# Mutating a minibinder against a Deinococcus DinB-like protein

The target is a DinB-like domain-containing protein from Deinococcus.

Target sequence: MEASTFLQGYLAVLQETFEGAQQEWSWYLDQDKNAGLLATLSGLSAEQASRPTPLGPSVIAHTEHVRFHLSATTAALRGETMALDWAGSWAVQQLDDRGWRELRGQLHDGYLELHQLAQDRVNWDADEAGGVVAGLTHVAYHLGVIRQLIKFL

Starting minibinder sequence: SRRLDLSNPDDLQIAIDTLRRLAKVAEAHGNDRAVRILRRAAERFETQGGTEASTNAFKILLRAASNPDASLGRHFTPEERAAIAELLRRVEQ

The two are predicted to dock like this:
């Protein structure tokens, strides 16, 4: 059985959130391939991403927080229990070039895994469905925040 | 280069072989997460063929493999990433 119509829509919006618009139109972002999270982050040096912002946490801190939440989402889909240290997910404020590149890579891997796990899942309970929806909306929320914070760098 | 159409069995086999080769490189670098993801994608092609969904998943993985910012893309030289990007263009035609 092919993925449900809802799941197909979810996966398309998840892809747009990370990779930008895949067609001449977009679900909700600007019609620019570079409006997605991956391109947005790759446009920043480690130095820029490490700067304190007027609202507090650096872009790196937001990125690590997103990576952590995404990891919790994928662990739950794998049926695994993950320690949820939400306060600790904000602890990384600065990274050098190598660390920043590795953080972006881990975020990218989390996206690849969430996409695959959601695509492969046949039966959903309410908690799993709510979890993957929250996983997507959390990313989109922080993408919006990051895109505004970049204007102050 | 000619289009790669994954509904065609020969082209599908190229995609399966590509995923298995990428998984071997990831394994050599100790990237267990990438190995799981790539092998599962190959298994999906073997069990479900080249559907729209599986073809899109393949394109997502090729973009990651051709991207030096992605963990997977870091395992390749610039020349290898360019070859992967060319394969992606053939699928996107």
């Amino acid at each position: 059985m092919e993925a449900s119509t809802f799941l197909q829509g979810y996966l398309a919006v998840l892809q747009e959130t990370f990779e930008g618009a895949q067609q001449e139109w977009s679900w909700y972002l600007d019609q620019d391939k570079n409006a997605g999270l991956l391109a947005t982050l790759s446009g920043l040096s480690a130095e820029q991403a490490s700067r304190p912002t007027p609202l507090g946490p650096s872009v790196i801190a937001h990125t690590e927080h997103v990576r952590f939440h995404l990891s919790a989402t994928t662990a739950a889909l794998r049926g695994e229990t993950m320690a949820l240290d939400w306060a600790g997910s904000w602890a990384v404020q600065q990274l050098d070039d190598r660390g920043w590149r590795e953080l972006r890579g881990q975020l990218h891997d989390g996206y690849l895994e969430l996409h695959q796990l959601a695509q492969d899942r046949v039966n959903w309970d309410a908690d799993e469905a709510g979890g993957v929806v929250a996983g997507l909306t959390h990313v989109a929320y922080h993408l919006g925040v990051i895109r505004q914070l970049i204007k102050f760098l | 280069s000619r289009r790669l159409d994954l509904s065609n069995p020969d082209d599908l086999q190229i995609a399966i072989d590509t995923l298995r080769r990428l998984a071997k490189v990831a394994e050599a670098h100790g990237n267990d997460r990438a190995v799981r993801i790539l092998r599962r994608a190959a298994e999906r092609f073997e069990t479900q063929g080249g559907t729209e969904a599986s073809t899109n998943a393949f394109k997502i993985l090729l973009r990651a493999a051709s991207n030096p910012d992605a963990s997977l893309g870091r395992h390749f030289t610039p020349e290898e990433r360019a070859a992967i990007a060319e394969l992606l263009r053939r699928v996107e035609q």

All structures and binding outcomes here are computed predictions, not assay results.

## Helices 2 and 3 of the binder

R33H/T51R/I60R is predicted to be severely damaging, so the starting design remains the parent, the best design so far. There, binder R33 forms a salt bridge with target E113, loop residue T51 only grazes the target, and I60 rests against target Q15, Y111 and H115. The variant cannot be placed reliably. Arginine may suit that partly aromatic patch poorly, but the mutations cannot be judged separately.

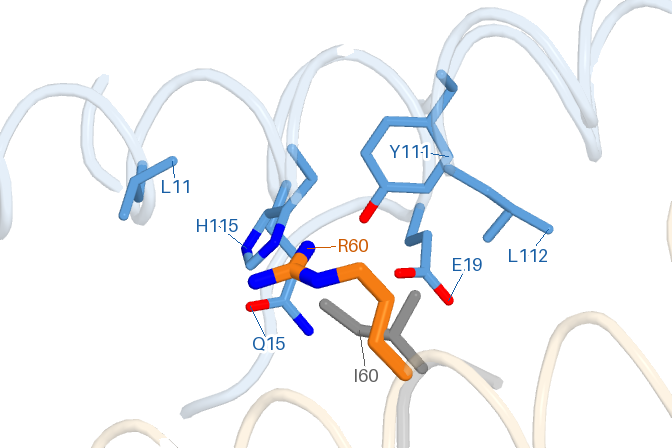
I60R overlaid on the parent's pose near target Q15, Y111 and H115, with the old side chain gray, the new one orange and target residues blue. The close-ups each come from a single predicted structure, whose polar contacts are dashed; a bond that most other predictions lack is treated as absent in the text.

N56Q/I60F, on helix 3, is also predicted to be strongly damaging. The hydrogen bond from binder N56 to target Q15 disappears, and F60 lies against target Y111, L112 and H115, leaving Q15. Binder D69 also loses its salt bridge to target R104. New hydrogen bonds elsewhere apparently do not compensate.

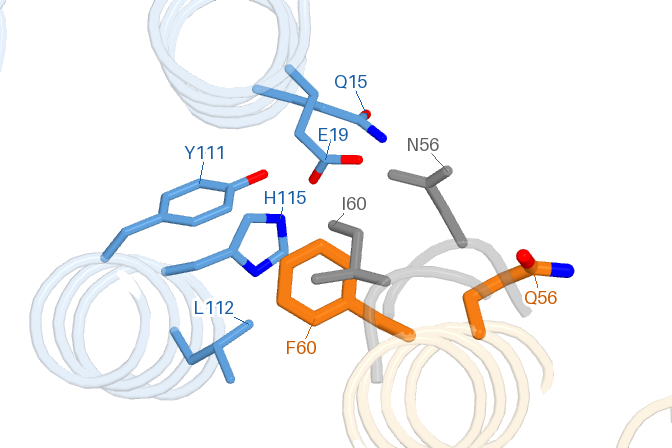
N56Q/I60F beside target Q15, Y111, L112 and H115.

For I37S/R63Y, the prediction is heavily damaging. In the parent, I37 on helix 2 covers target L112, E113 and Q116, while R63 on helix 3 pairs with target E19. No dependable pose emerges, plausibly because nonpolar bulk and a complementary charge vanish together.

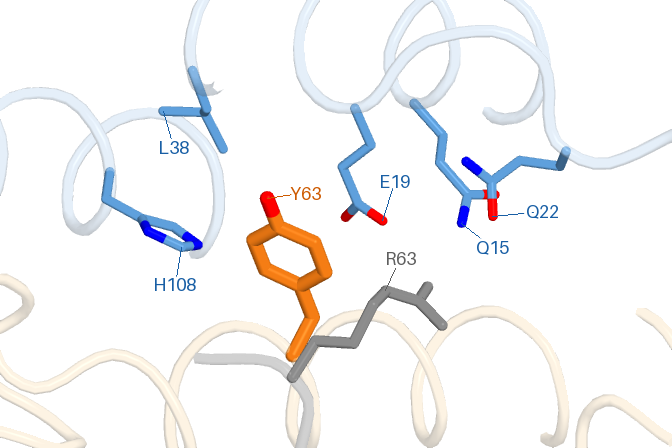
R63Y with target Q15, E19, Q22 and H108.

R44Y/A64L is predicted to be very damaging as well. Tyrosine cannot reproduce the salt bridge from binder R44 to target D120, and leucine may be too large where binder A64 meets target H108 and L112. With the variant's placement uncertain, both explanations are inferences.

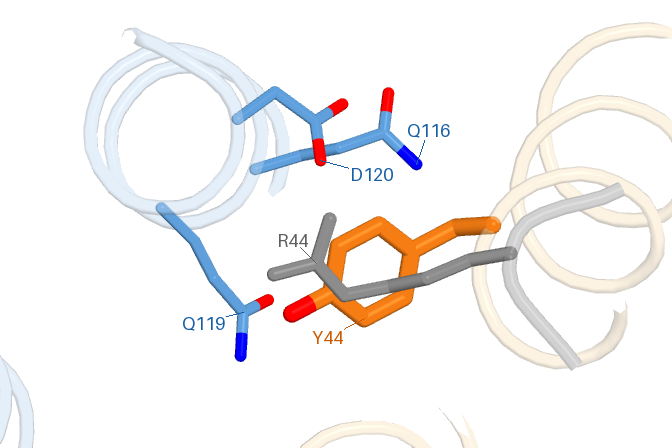
R44Y superposed on the parent's pose, near target Q116, Q119 and D120.

I37L/I60L/H75Y is predicted to be advantageous and becomes the parent. Binder L37 keeps isoleucine's contacts with target L112, E113 and Q116, including a backbone hydrogen bond to Q116. Binder L60 retains target Q15 and H115 but leaves Y111, and position 75 on helix 4 has no consistent contact before or after. Binder L61 and A64 loosen against target L112, so the contacts do not explain the gain.

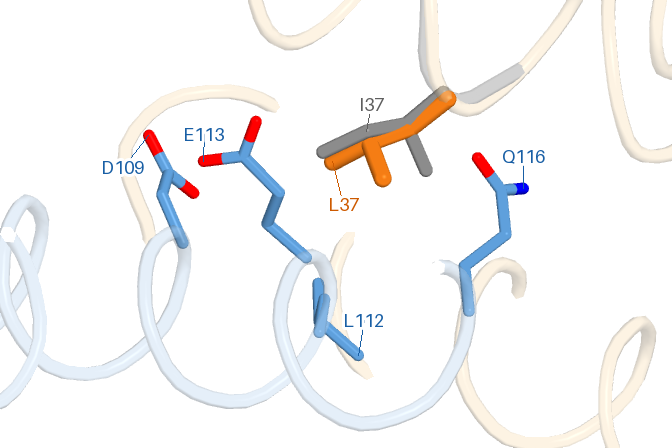
I37L among target D109, L112, E113 and Q116.

Against this new parent, R33T/L60K/L61E is predicted to be severely damaging and is dropped. It removes the binder arginine that pairs with target E113 and puts charges in place of two helix 3 leucines, one beside target L112. The model finds no reliable arrangement, perhaps partly because shielding those charges from water is costly.

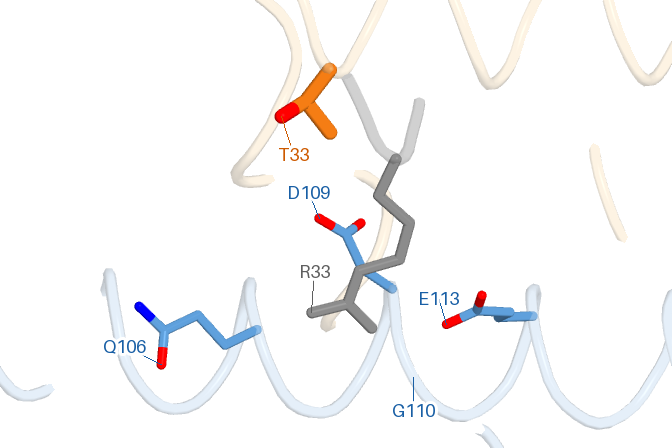
R33T laid over the parent's pose, with target Q106, D109 and E113.

## The charged contacts and the loop before helix 4

Q48S/D69N is predicted to be strongly damaging. Binder Q48, on helix 2, only brushes the target, whereas loop residue D69 forms a salt bridge with target R104. In the variant the binder docks differently, and N69 merely grazes target M1. The lost charge is the likelier cause, though it is not tested alone.

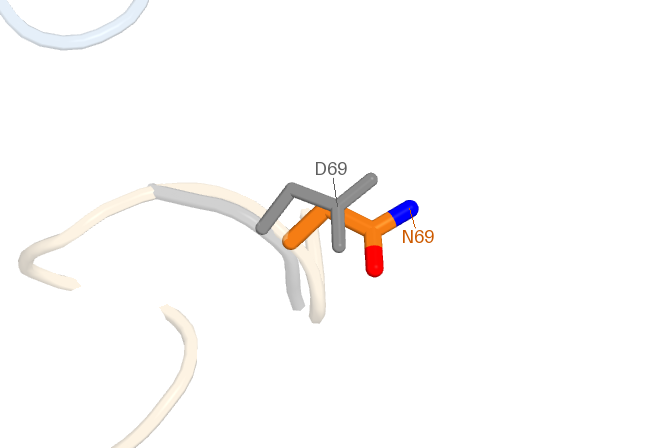
D69N with the parent binder overlaid on the new pose, where no target residue is near enough to draw.

The prediction for R33K/R40D/S71I is again very damaging. Binder K33 preserves the salt bridge to target E113 but not arginine's packing, and D40 faces target D120 with a like charge where R40 forms a salt bridge. On helix 4, I71 trades serine's hydrogen bond to target D109 for packing. Binder L37 also slips off target L112 and E113. A new salt bridge from binder R74 to target E102 seems too little to offset all this.

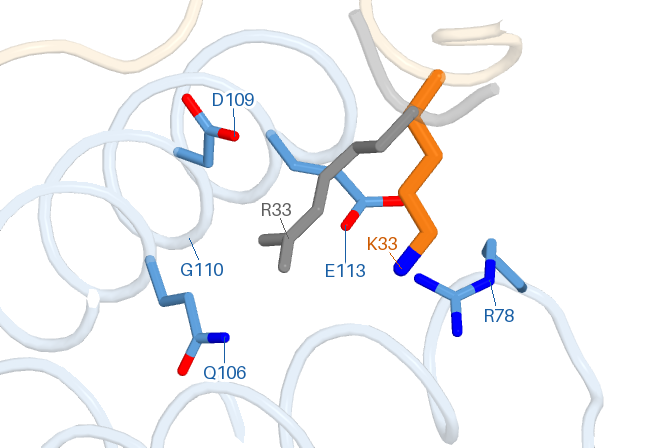
R33K near target R78, Q106, D109 and E113.

L37K/L60S is predicted to be heavily damaging. Both leucines lie against the target in the parent, L37 on target L112, E113 and Q116, and L60 on target Q15 and H115. The variant has no trustworthy pose. Although lysine could in principle pair with target E113, the result suggests that nonpolar packing matters more at one or both positions.

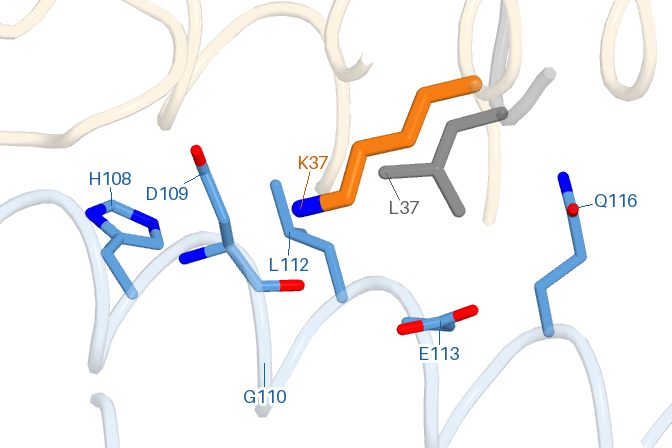
L37K superposed on the parent's pose, beside target D109, L112, E113 and Q116.

A70L/R74W is likewise predicted to be severely damaging. The parent's small loop residue A70 sits against target H108, while R74 on helix 4 lightly touches target R101, E102 and G105. Bulky hydrophobic replacements may crowd this polar region, but the modelled complex is too uncertain to show it.

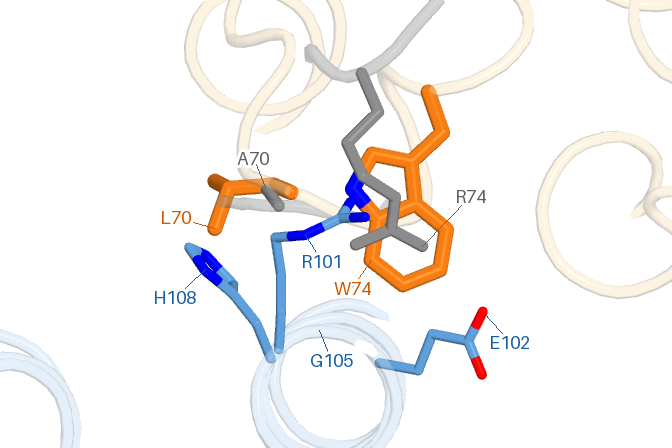
A70L/R74W with target R101, E102, G105 and H108.

In the same loop, N67S/D69M is predicted to be strongly damaging. Binder N67 has little contact to lose, just skimming target H108, but methionine cannot replace the charge that D69 offers target R104. No reliable pose results. Both variants lacking D69 fare badly, which points to that salt bridge without isolating it.

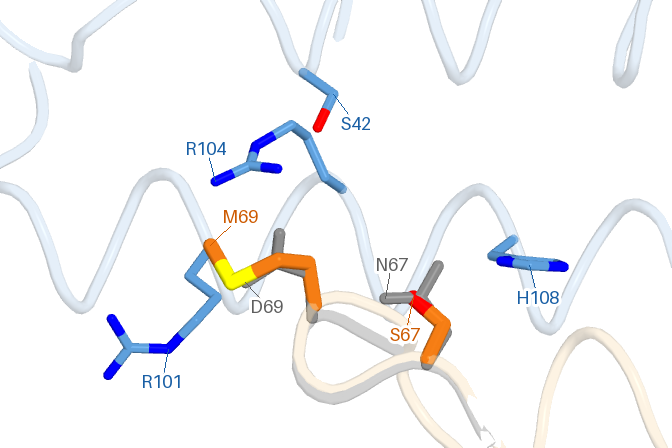
N67S/D69M overlaid on the parent's pose, near target S42, R101, R104 and H108.

## Along the target helix from G105 to D120

R33Q/A53S/A64Q is predicted to be very damaging. Glutamine removes the positive charge that binder R33 presents to target E113. On helix 3, A53 bonds through its backbone to target Q119 and A64 lies close to target H108 and L112, so larger residues may not fit. The variant's own contacts cannot be assigned with confidence.

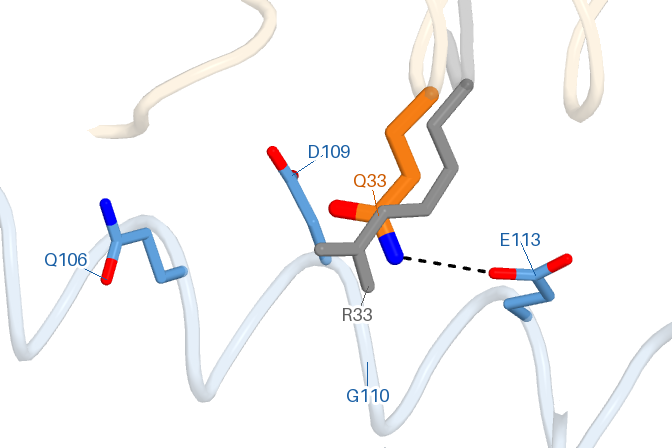
R33Q beside target Q106, D109, G110 and E113.

With N67L/S71N, the predicted effect is heavily damaging. Binder position 67 still only grazes target H108. Binder N71 rests on target G105 and D109 without serine's hydrogen bond to D109, and binder R33 loses its packing on target E113. Isoleucine at 71 gives up the same hydrogen bond, suggesting that a small hydroxyl suits this spot better than added bulk.

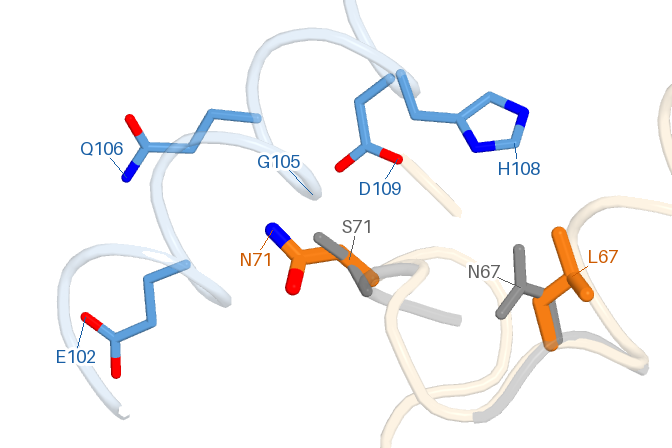
N67L/S71N with target G105, H108 and D109.

R36Y/R40Y/L60Y is predicted to be severely damaging. In the parent, R36 and R40 reach from helix 2 to form salt bridges with target E113 and D120, respectively. Tyrosine supplies neither charge, and at binder position 60 it adds a ring where phenylalanine is also part of a poor variant. The model cannot settle on a placement.

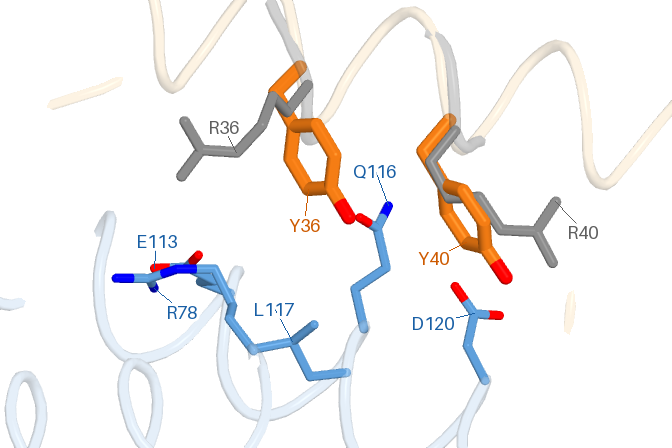
R36Y/R40Y laid over the parent's pose, near target R78, E113, Q116 and D120.

A41Q/R44E/A64N is predicted to be strongly damaging. Binder Q41 and E44 make no lasting contact, so the salt bridge from R44 to target D120 is gone. Binder N64 packs against target H108 and L112 and hydrogen-bonds to D109, but the pose shifts and binder R33 loses its hold on target D109 and E113. The gains around helix 3 appear to come at the expense of helix 2.

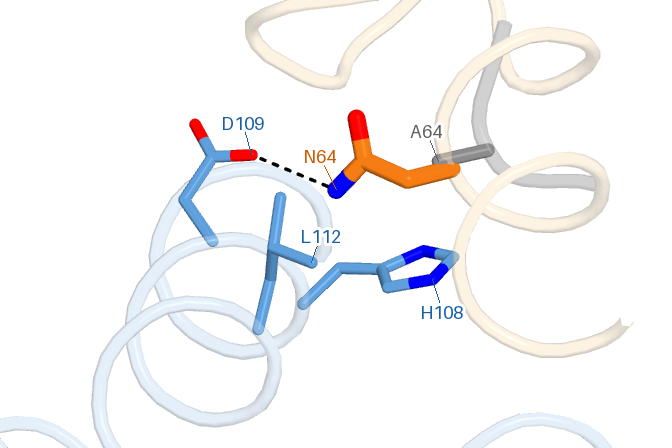
A64N against target H108, D109 and L112.

R36D/R40N/Q48L, all on helix 2, is predicted to be very damaging. Aspartate at binder position 36 might relieve repulsion from target R78, but it would face the acidic target E113, and N40 cannot form a salt bridge with target D120. Binder Q48 is peripheral. No dependable pose is found, consistent with this helix needing its positive charges.

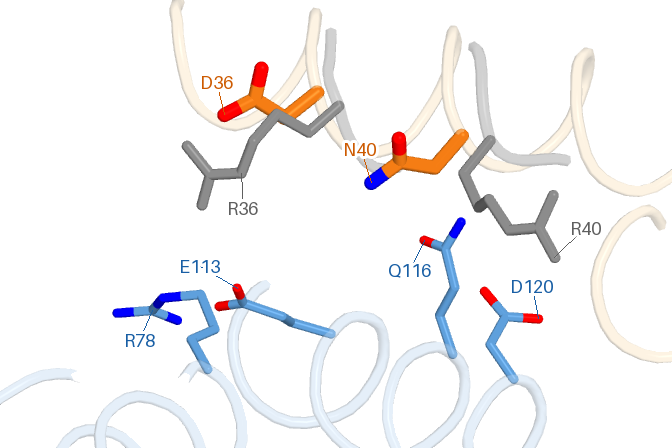
R36D/R40N with target R78, E113, Q116 and D120.

A34M/S54N is predicted to be advantageous, and both mutations are kept. On helix 2, A34 has no consistent target contact, whereas the longer, flexible M34 reaches target D109 and L112. On helix 3, N54 turns serine's glancing contact with target Q119 into a hydrogen bond, while the backbone bond from binder A53 to Q119 is lost. Extra nonpolar cover over target L112 is a plausible reason for the gain, though either mutation could be responsible.

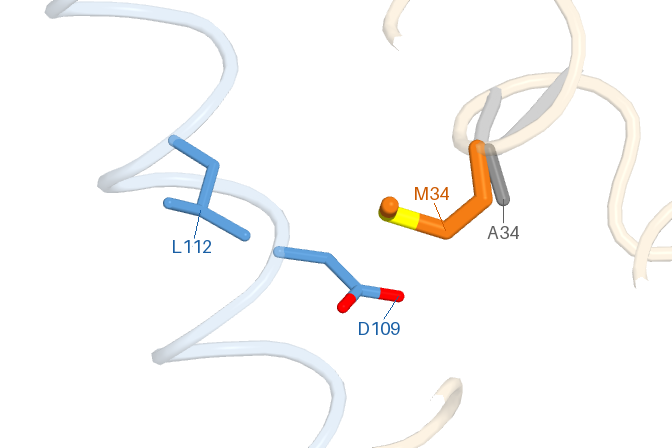
A34M beside target D109 and L112.

## The whole interface

The best design carries A34M/I37L/S54N/I60L/H75Y. Together these mutations are predicted to be strongly advantageous over the start, and the interface is modelled with confidence.

Final minibinder sequence: SRRLDLSNPDDLQIAIDTLRRLAKVAEAHGNDRMVRLLRRAAERFETQGGTEANTNAFKLLLRAASNPDASLGRYFTPEERAAIAELLRRVEQ

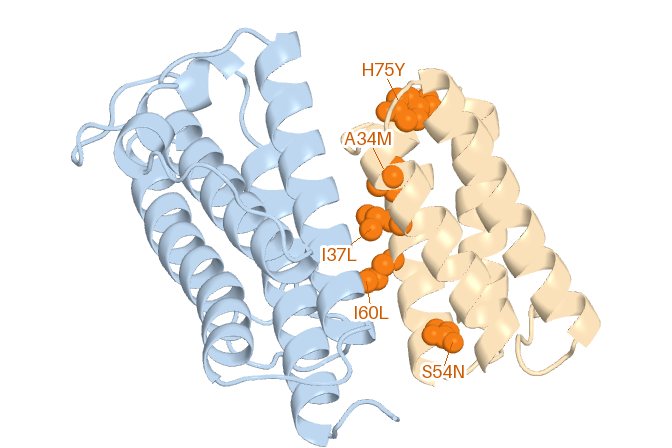
The final complex, with the target pale blue, the binder pale orange and side chains that differ from the start as orange spheres.

The predictions favor a nonpolar, non-aromatic center on the binder: M34 and L37 over target L112 and its neighbors, and L60 against target Q15 and H115. Around it they favor complementary charges. Binder R33 and R36 pair with target E113, binder R40 and R44 with target D120, binder R63 with target E19, and binder D69 with target R104. Compact residues complete the surface, with binder N54 hydrogen-bonded to target Q119, binder S71 to target G105 and D109, and binder A70 resting on target H108.

The predictions disfavor neutralizing or reversing those charges, placing charged or small polar residues at binder positions 37 and 60, putting an aromatic ring at 60, and enlarging positions 64, 70 or 71. Every variant combines mutations, so these preferences are inferred from patterns. Overall, the favored designs adjust or extend the central packing while leaving the surrounding salt bridges intact.